Q: Which residue stands out at this site?

A: A phenylalanine on one of the target's helices, ringed in the starting model by phenylalanines from the binder.

Q: The target is a MarR family winged helix-turn-helix transcriptional regulator from Angelakisella massiliensis: MDTQALTKEMMGTFPLLFKLVFQPCGCDTPLPTTQMQALLLLSLQGPMNMTQLASRLMISKQQLTKIAEALVEKELIERVGHTANRRVIFLSLTAQGHHFLQHQLDQKAASLSAFLALLSEEEQKTILEAFQILQSTLKRMNTTTEF

The starting design is a 94-residue minibinder: SGIQARALRKVAEEAGDDPPALSFAIFVGFKAYKNLREFANDPDPEDREEFEAVGEITEDLLDRYEEQAEKRGDEYKQDLAKDHKEFFEEMQAQ

Here is the predicted structure of the unmutated complex.
Amino acid sequence: MDTQALTKEMMGTFPLLFKLVFQPCGCDTPLPTTQMQALLLLSLQGPMNMTQLASRLMISKQQLTKIAEALVEKELIERVGHTANRRVIFLSLTAQGHHFLQHQLDQKAASLSAFLALLSEEEQKTILEAFQILQSTLKRMNTTTEF
Amino acid sequence: SGIQARALRKVAEEAGDDPPALSFAIFVGFKAYKNLREFANDPDPEDREEFEAVGEITEDLLDRYEEQAEKRGDEYKQDLAKDHKEFFEEMQAQ
């Protein structure tokens, strides 16, 4: 398998997957997209400070401040101080934030699940293994770059 | 700032006229537009300008992809180009 051929197939596939998962009309999104992504990152990776979260969302710290204020007002996240260092503030999901995120993920999975159900069991297994490899590789890259 | 707009510009420039690379750039544009939509009416002009820039770059990429599909006579990609444009137009209408 040529790496260039795999790369081209992946590049061509990404917008198709995006459209399958993120329908522009008829999709109920009670939160703006970056606010949802912030909840997802905090759920998957645990509490993190403002700089870490802004970097992972690819937004400025000023933009993140606006998003964090909105999410705190909605009681979906909270600011947690470090007892030894009052200047270290972490953002963390509340219980309400965890429940909200799970409910939203359940609602958004329908079209992807319907698509995947069209595949054979063997095809589903192959795709699962491919995504597990990608997740593992991406996690190693994030761990290496965080120092 | 302008982090997502700058990243999108770089990917758009590197894509040249290559349809797979243009497809990936379009995906990056769709994501950036959706991510930044909440800043469309933000009081901060820098945030509004970043959102507007992402929209403009994405439209240009869609036009470039359509042009390349036409040049190659690729009917599948021509249909995709129309579908991508319609999808983005619906995003912009929200």
């Amino acid at each position: 398998m040529d790496t260039q051929a795999l790369t081209k197939e992946m590049m061509g596939t990404f917008p198709l997957l995006f459209k399958l998962v993120f329908q522009p009309c008829g999709c109920d999104t009670p939160l703006p997209t970056t606010q949802m992504q912030a909840l997802l990152l905090l759920s998957l990776q645990g509490p993190m400070n403002m700089t870490q979260l802004a970097s992972r969302l690819m937004i400025s710290k000023q933009q993140l401040t606006k998003i964090a204020e909105a999410l705190v007002e909605k009681e979906l996240i909270e600011r947690v101080g470090h007892t030894a260092n009052r200047r270290v503030i972490f953002l963390s999901l509340t219980a309400q934030g965890h429940h909200f995120l799970q409910h939203q993920l359940d609602q958004k999975a329908a079209s992807l699940s319907a698509f995947l159900a069209l595949l054979s069991e063997e095809e589903q297994k192959t795709i699962l293994e491919a995504f597990q490899i990608l997740q593992s590789t991406l996690k190693r890259m994030n761990t290496t770059t965080e120092f | 700032s302008g982090i997502q707009a700058r990243a999108l510009r770089k990917v758009a420039e590197e894509a040249g006229d290559d349809p797979p690379a243009l497809s990936f750039a379009i995906f990056v544009g769709f994501k950036a537009y959706k991510n930044l939509r909440e800043f469309a009416n933000d009081p901060d002009p820098e945030d509004r300008e970043e959102f507007e820039a992402v929209g403009e770059i994405t439209e240009d990429l869609l036009d470039r992809y359509e042009e390349q599909a036409e040049k190659r006579g690729d009917e599948y990609k021509q249909d995709l180009a129309k579908d991508h444009k319609e999808f983005f137009e619906e995003m912009q209408a929200q």

How are changes judged?

A: Each round is compared with the reference, the best design so far. Every structure and effect on binding is computed, not measured.

Q: Is there any binding benefit from Tyr76Phe with Asp83Phe? In binder helix 4, the original residues only graze target Leu16 and Lys19, respectively.

A: None. The pair is a large predicted liability, with no reliable placement on the target. Such faint starting contacts don't explain the loss.

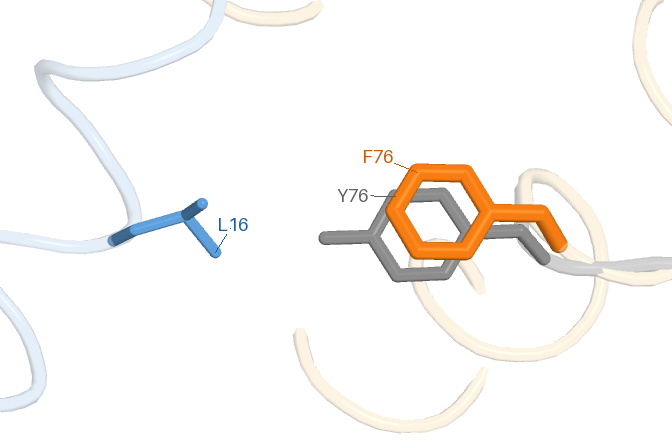
Tyr76Phe overlaid on the earlier pose, with the old side chain gray, the new one orange and target Leu16 blue. Only one of the repeated predictions is pictured each time, with dashes for its possible hydrogen bonds; the description keeps to bonds found in a majority of the models.

Q: Is Phe27Tyr with Leu80Tyr harmful or helpful? Phe27, in binder helix 2, rests against target Phe14, Pro15 and Phe18, while Leu80, in helix 4, meets target Leu16.

A: Very harmful, the prediction says. No trustworthy complex emerges. Burying hydroxyls against nonpolar surface may be costly, though either change could be responsible.

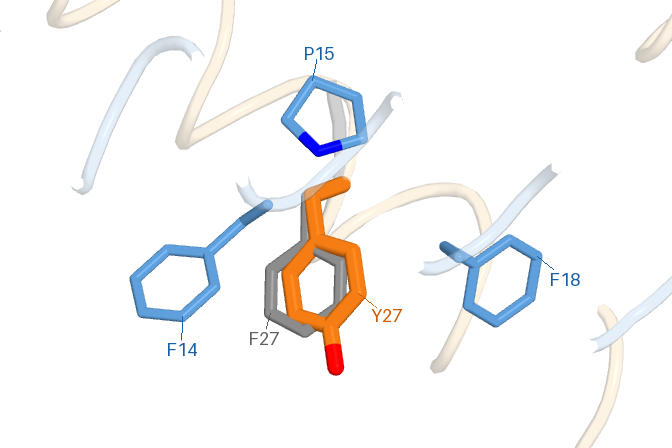
Phe27Tyr overlaid on the earlier pose, with target Phe14, Pro15 and Phe18.

Q: Suppose someone swaps in Phe39Trp and Asp42Asn. In the binder's loop, Phe39 touches target Gln63 and Ile67, and Asp42 forms a salt bridge with target Lys66. Is that an upgrade?

A: No, a steep predicted downgrade, leaving the binding mode uncertain. Tryptophan may be too bulky here, and asparagine lacks the charge for a salt bridge.

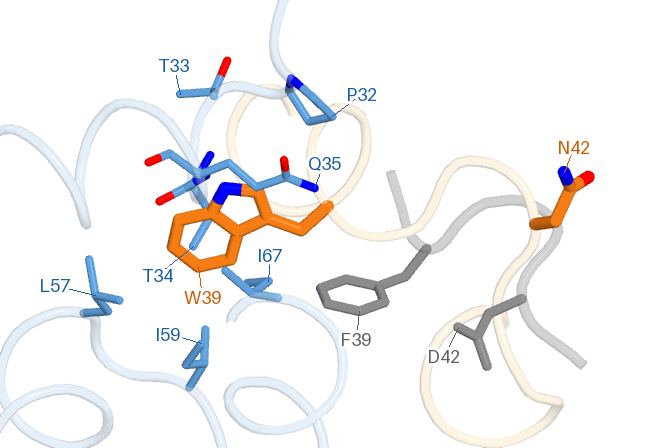
Phe39Trp and Asp42Asn on the earlier pose, with target Pro32, Gln35, Ile59 and Ile67.

Q: With Lys31Met and Ala53Ser, would binding suffer? Lys31, in binder helix 2, lies against target Phe18; Ala53, in helix 3, makes no lasting contact.

A: No, predicted binding actually improves, and both changes enter the reference. Met31 still meets target Phe18 and Ser53 stays off the interface, while helix 2 sheds some contacts elsewhere. An uncharged, greasy chain plausibly suits the aromatic ring better, but its effect isn't isolated.

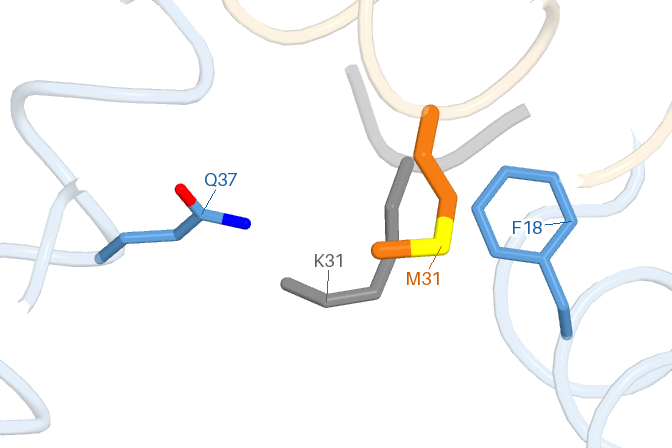
Lys31Met with target Phe18 and Gln37.

Q: Any benefit from Ala7Val, Phe27Trp and Phe87Lys? Binder Ala7, in helix 1, has no stable contact, Phe27 covers its aromatic patch, and Phe87, in helix 4, touches target Phe18, Lys19 and Pro24.

A: None. They are a predicted liability. Val7 brushes target Met58, Lys87 trades the old packing for a hydrogen bond to target Gln23, and binder Trp27 and Phe30 both lose target Phe18. Uncovering that ring is a likely cost.

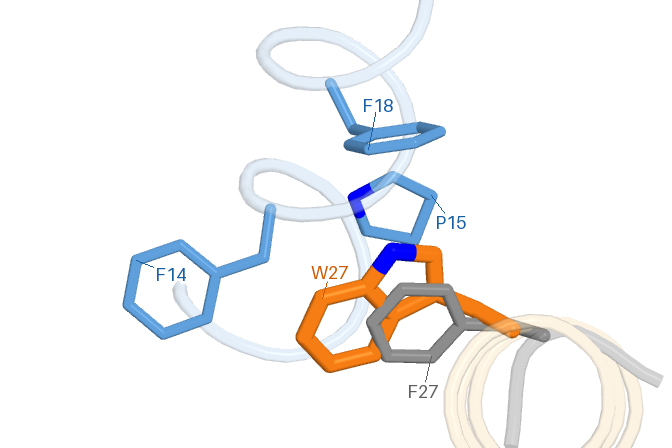
Phe27Trp with target Phe14, Pro15 and Phe18.

Q: Are Asn35Pro, Glu38Phe and Phe39His harmful or helpful? Asn35, in binder helix 2, hydrogen-bonds to target Thr34 and Gln37. In the loop, Glu38 touches target Pro32 and Ile67 and hydrogen-bonds to Gln35, while Phe39 meets target Gln63 and Ile67.

A: Severely harmful in the model, which finds no dependable arrangement. Proline may distort the helix and upset its backbone hydrogen bond to target Thr34, but the loop changes could matter as much.

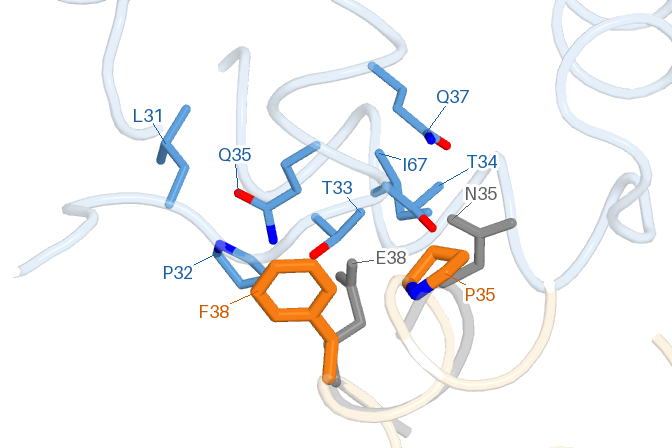
Glu38Phe and Asn35Pro on the earlier pose, with target Pro32, Thr34, Gln35, Gln37 and Ile67.

Q: Would Arg6Glu, Lys34Ala and Tyr76Leu be an upgrade? Lys34, in binder helix 2, leans on target Phe22 and Thr33; the others, in helices 1 and 4, have no consistent contact in the reference.

A: Yes, a predicted upgrade, and all three carry forward. Ala34 keeps only target Thr33, while Glu6 and Leu76 stay clear. Removing a long, charged chain may ease the fit, though the contacts don't establish why.

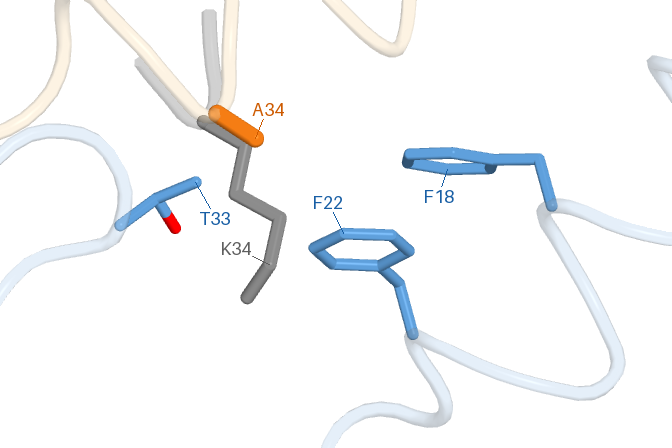
Lys34Ala with target Phe18, Phe22 and Thr33.

Q: Would binding suffer under Gln4Ala and Ser23Val? Gln4, in binder helix 1, rests on target Met58 and hydrogen-bonds to the backbone of Leu57 and Met58. Ser23, in helix 2, currently has no regular partner.

A: Yes, it is expected to suffer. Ala4 and Val23 only skim target Met58 and Pro15, respectively. Binder Ile3 slips from target Met58 to Ser60, and binder Asn35 exchanges target Gln37 for the Leu57 backbone. Alanine may be too small to hold helix 1 in place.

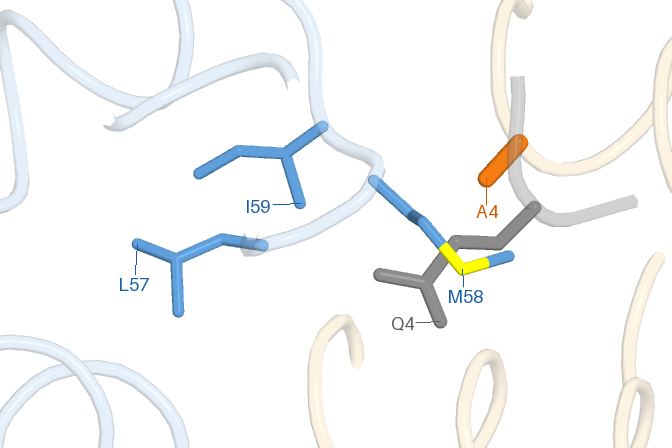
Gln4Ala with target Leu57, Met58 and Ile59.

Q: Any benefit from Ile3Lys, Ala34Leu and Phe39Gln? Binder Ile3, in helix 1, sits against target Met58 and Ile59, Ala34 against target Thr33, and Phe39 against target Gln63 and Ile67.

A: None. The set is a major computed liability, without a credible docked structure. Putting polar chains at positions 3 and 39 probably sacrifices hydrophobic packing, and leucine's share is unknown.

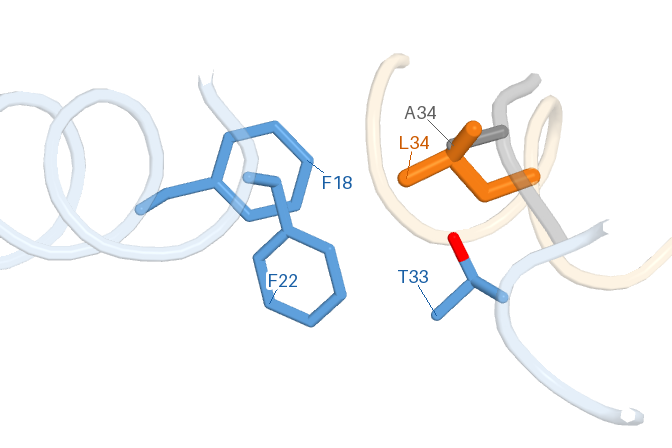
Ala34Leu with target Phe18, Phe22 and Thr33.

Q: Is Phe27Leu with His84Leu harmful or helpful? Binder Phe27 still covers target Phe14, Pro15 and Phe18, and His84, in helix 4, hydrogen-bonds to target Lys19.

A: Harmful, by prediction. Leu27 keeps the same partners, and Leu84 settles against target Pro15 and Leu16. Binder Ser23 gains hydrogen bonds to the target backbone, but binder Gln4 loses its bond to target Leu57, and binder Asp44 its salt bridge to target Lys66. Leucine may fill the aromatic patch less well, or the lost polar links may matter.

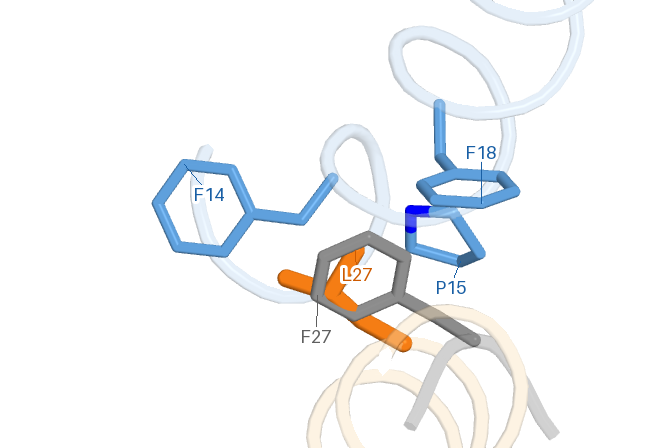
Phe27Leu with target Phe14, Pro15 and Phe18.

Q: Suppose Glu38Tyr and Gln94Tyr go in. Binder Glu38 engages target Pro32, Gln35 and Ile67, and the terminal Gln94 touches target Pro24. An upgrade?

A: No, more of a wash in the model, so the reference stands. Tyr38 retains target Pro32 and Ile67 without the Gln35 hydrogen bond, and Tyr94 just reaches target Pro30. Added packing by binder Pro20 and Ser23 may offset the losses.

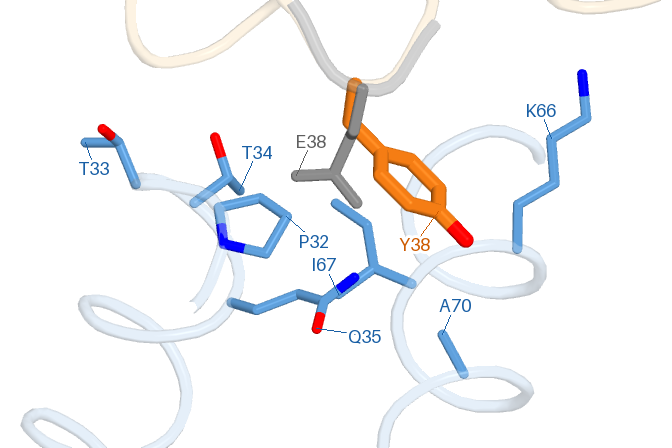
Glu38Tyr with target Pro32, Gln35 and Ile67.

Q: With His84Arg and Glu90Arg in binder helix 4, would binding suffer? His84 bonds to target Lys19, and Glu90 lies against target Pro24.

A: Yes, predicted binding suffers. Arg84 finds no lasting partner and Arg90 only grazes target Gln23 and Pro24, although binder Asp83 gains a salt bridge to target Lys19. That lysine may repel the added positive charge.

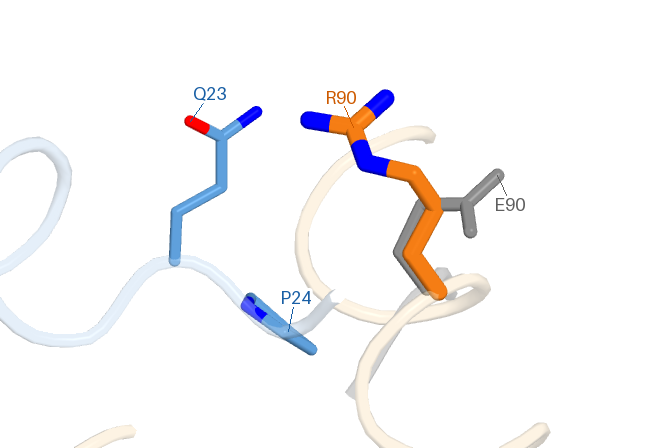
Glu90Arg with target Gln23 and Pro24.

Q: Any benefit from Gln4Trp with Asp47Ser? Binder Gln4 bonds to the target backbone at Leu57 and Met58. Asp47, in helix 3, hydrogen-bonds to target Gln63 and pairs with target Lys66.

A: Yes, a predicted benefit, and this becomes the reference. Trp4 lies on target Met58, Ser47 keeps the bond to target Gln63, and binder Pro20 and Ser23 gain packing. Gln4's hydrogen bonds disappear, as do the salt bridges from binder positions 44 and 47. A broad ring against methionine may outweigh them, which would fit alanine's poorer showing, but serine could contribute too.

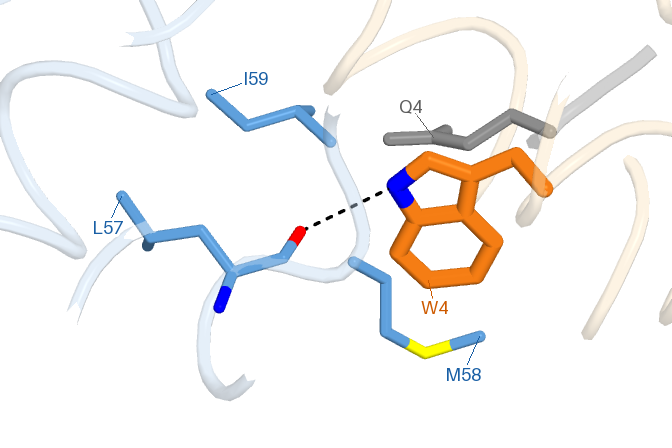
Gln4Trp with target Leu57, Met58 and Ile59.

Q: Are Phe24Trp and Phe27Tyr harmful or helpful? In binder helix 2, Phe24 touches target Met11 and Phe14, next to the patch under Phe27.

A: Harmful, as modelled. Both new rings keep the old partners, but binder Pro20 loses target Met11, and binder Ser23 loses target Gly12 and Pro15. Larger rings may prop this end of the helix away.

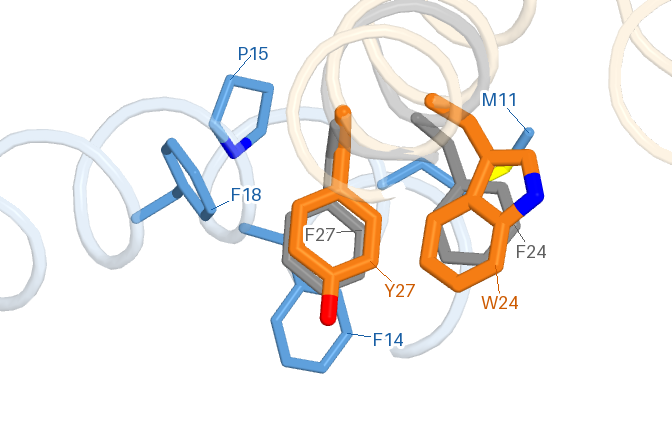
Phe27Tyr and Phe24Trp with target Met11, Phe14, Pro15 and Phe18.

Q: Would Glu38Leu and Asp44Leu be an upgrade? In the binder's loop, Glu38 contacts target Pro32, Gln35 and Ile67, while Asp44 now just brushes target Gln62.

A: No, a large predicted downgrade, with no convincing bound structure. Losing the hydrogen bond to target Gln35 seems an insufficient reason, since the tyrosine variant manages without it. The leucines may instead alter the loop's shape.

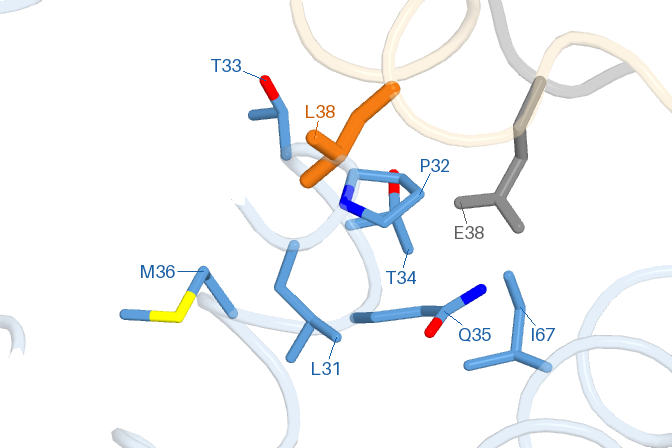
Glu38Leu on the earlier pose, with target Pro32, Gln35 and Ile67.

Q: Which design comes out best overall?

A: The one carrying Gln4Trp, Arg6Glu, Lys31Met, Lys34Ala, Asp47Ser, Ala53Ser and Tyr76Leu. Its predicted binding is far better than the starting design's, and its interface is confidently modelled.

Its sequence is: SGIWAEALRKVAEEAGDDPPALSFAIFVGFMAYANLREFANDPDPESREEFESVGEITEDLLDRYEEQAEKRGDELKQDLAKDHKEFFEEMQAQ

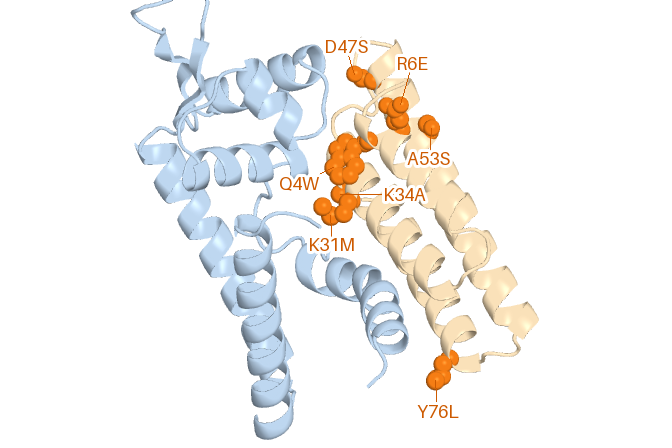
The final complex, with the target pale blue, the binder pale orange and changed side chains as orange spheres.

Q: What does this target want from a binder?

A: The predictions favor a nonpolar face over target Met11, Phe14, Pro15, Leu16 and Phe18, supplied by binder Phe24, Phe27, Phe30, Met31, Leu80 and Phe87, with a small residue at 34. They also favor hydrophobic bulk at binder positions 3 and 4 against target Met58, and phenylalanine at 39 against target Ile67. Polar links complete the modelled interface: binder Asn35 to target Thr34, Asp42 to target Lys66, and Ser47 and Glu50 to target Gln63. Binder position 38 appears to accept glutamate or tyrosine.

They disfavor replacing binder Phe27 or Phe39, putting proline at 35, or adding positive charge where helix 4 faces target Lys19. Because every round combines changes, each single-position preference remains an inference.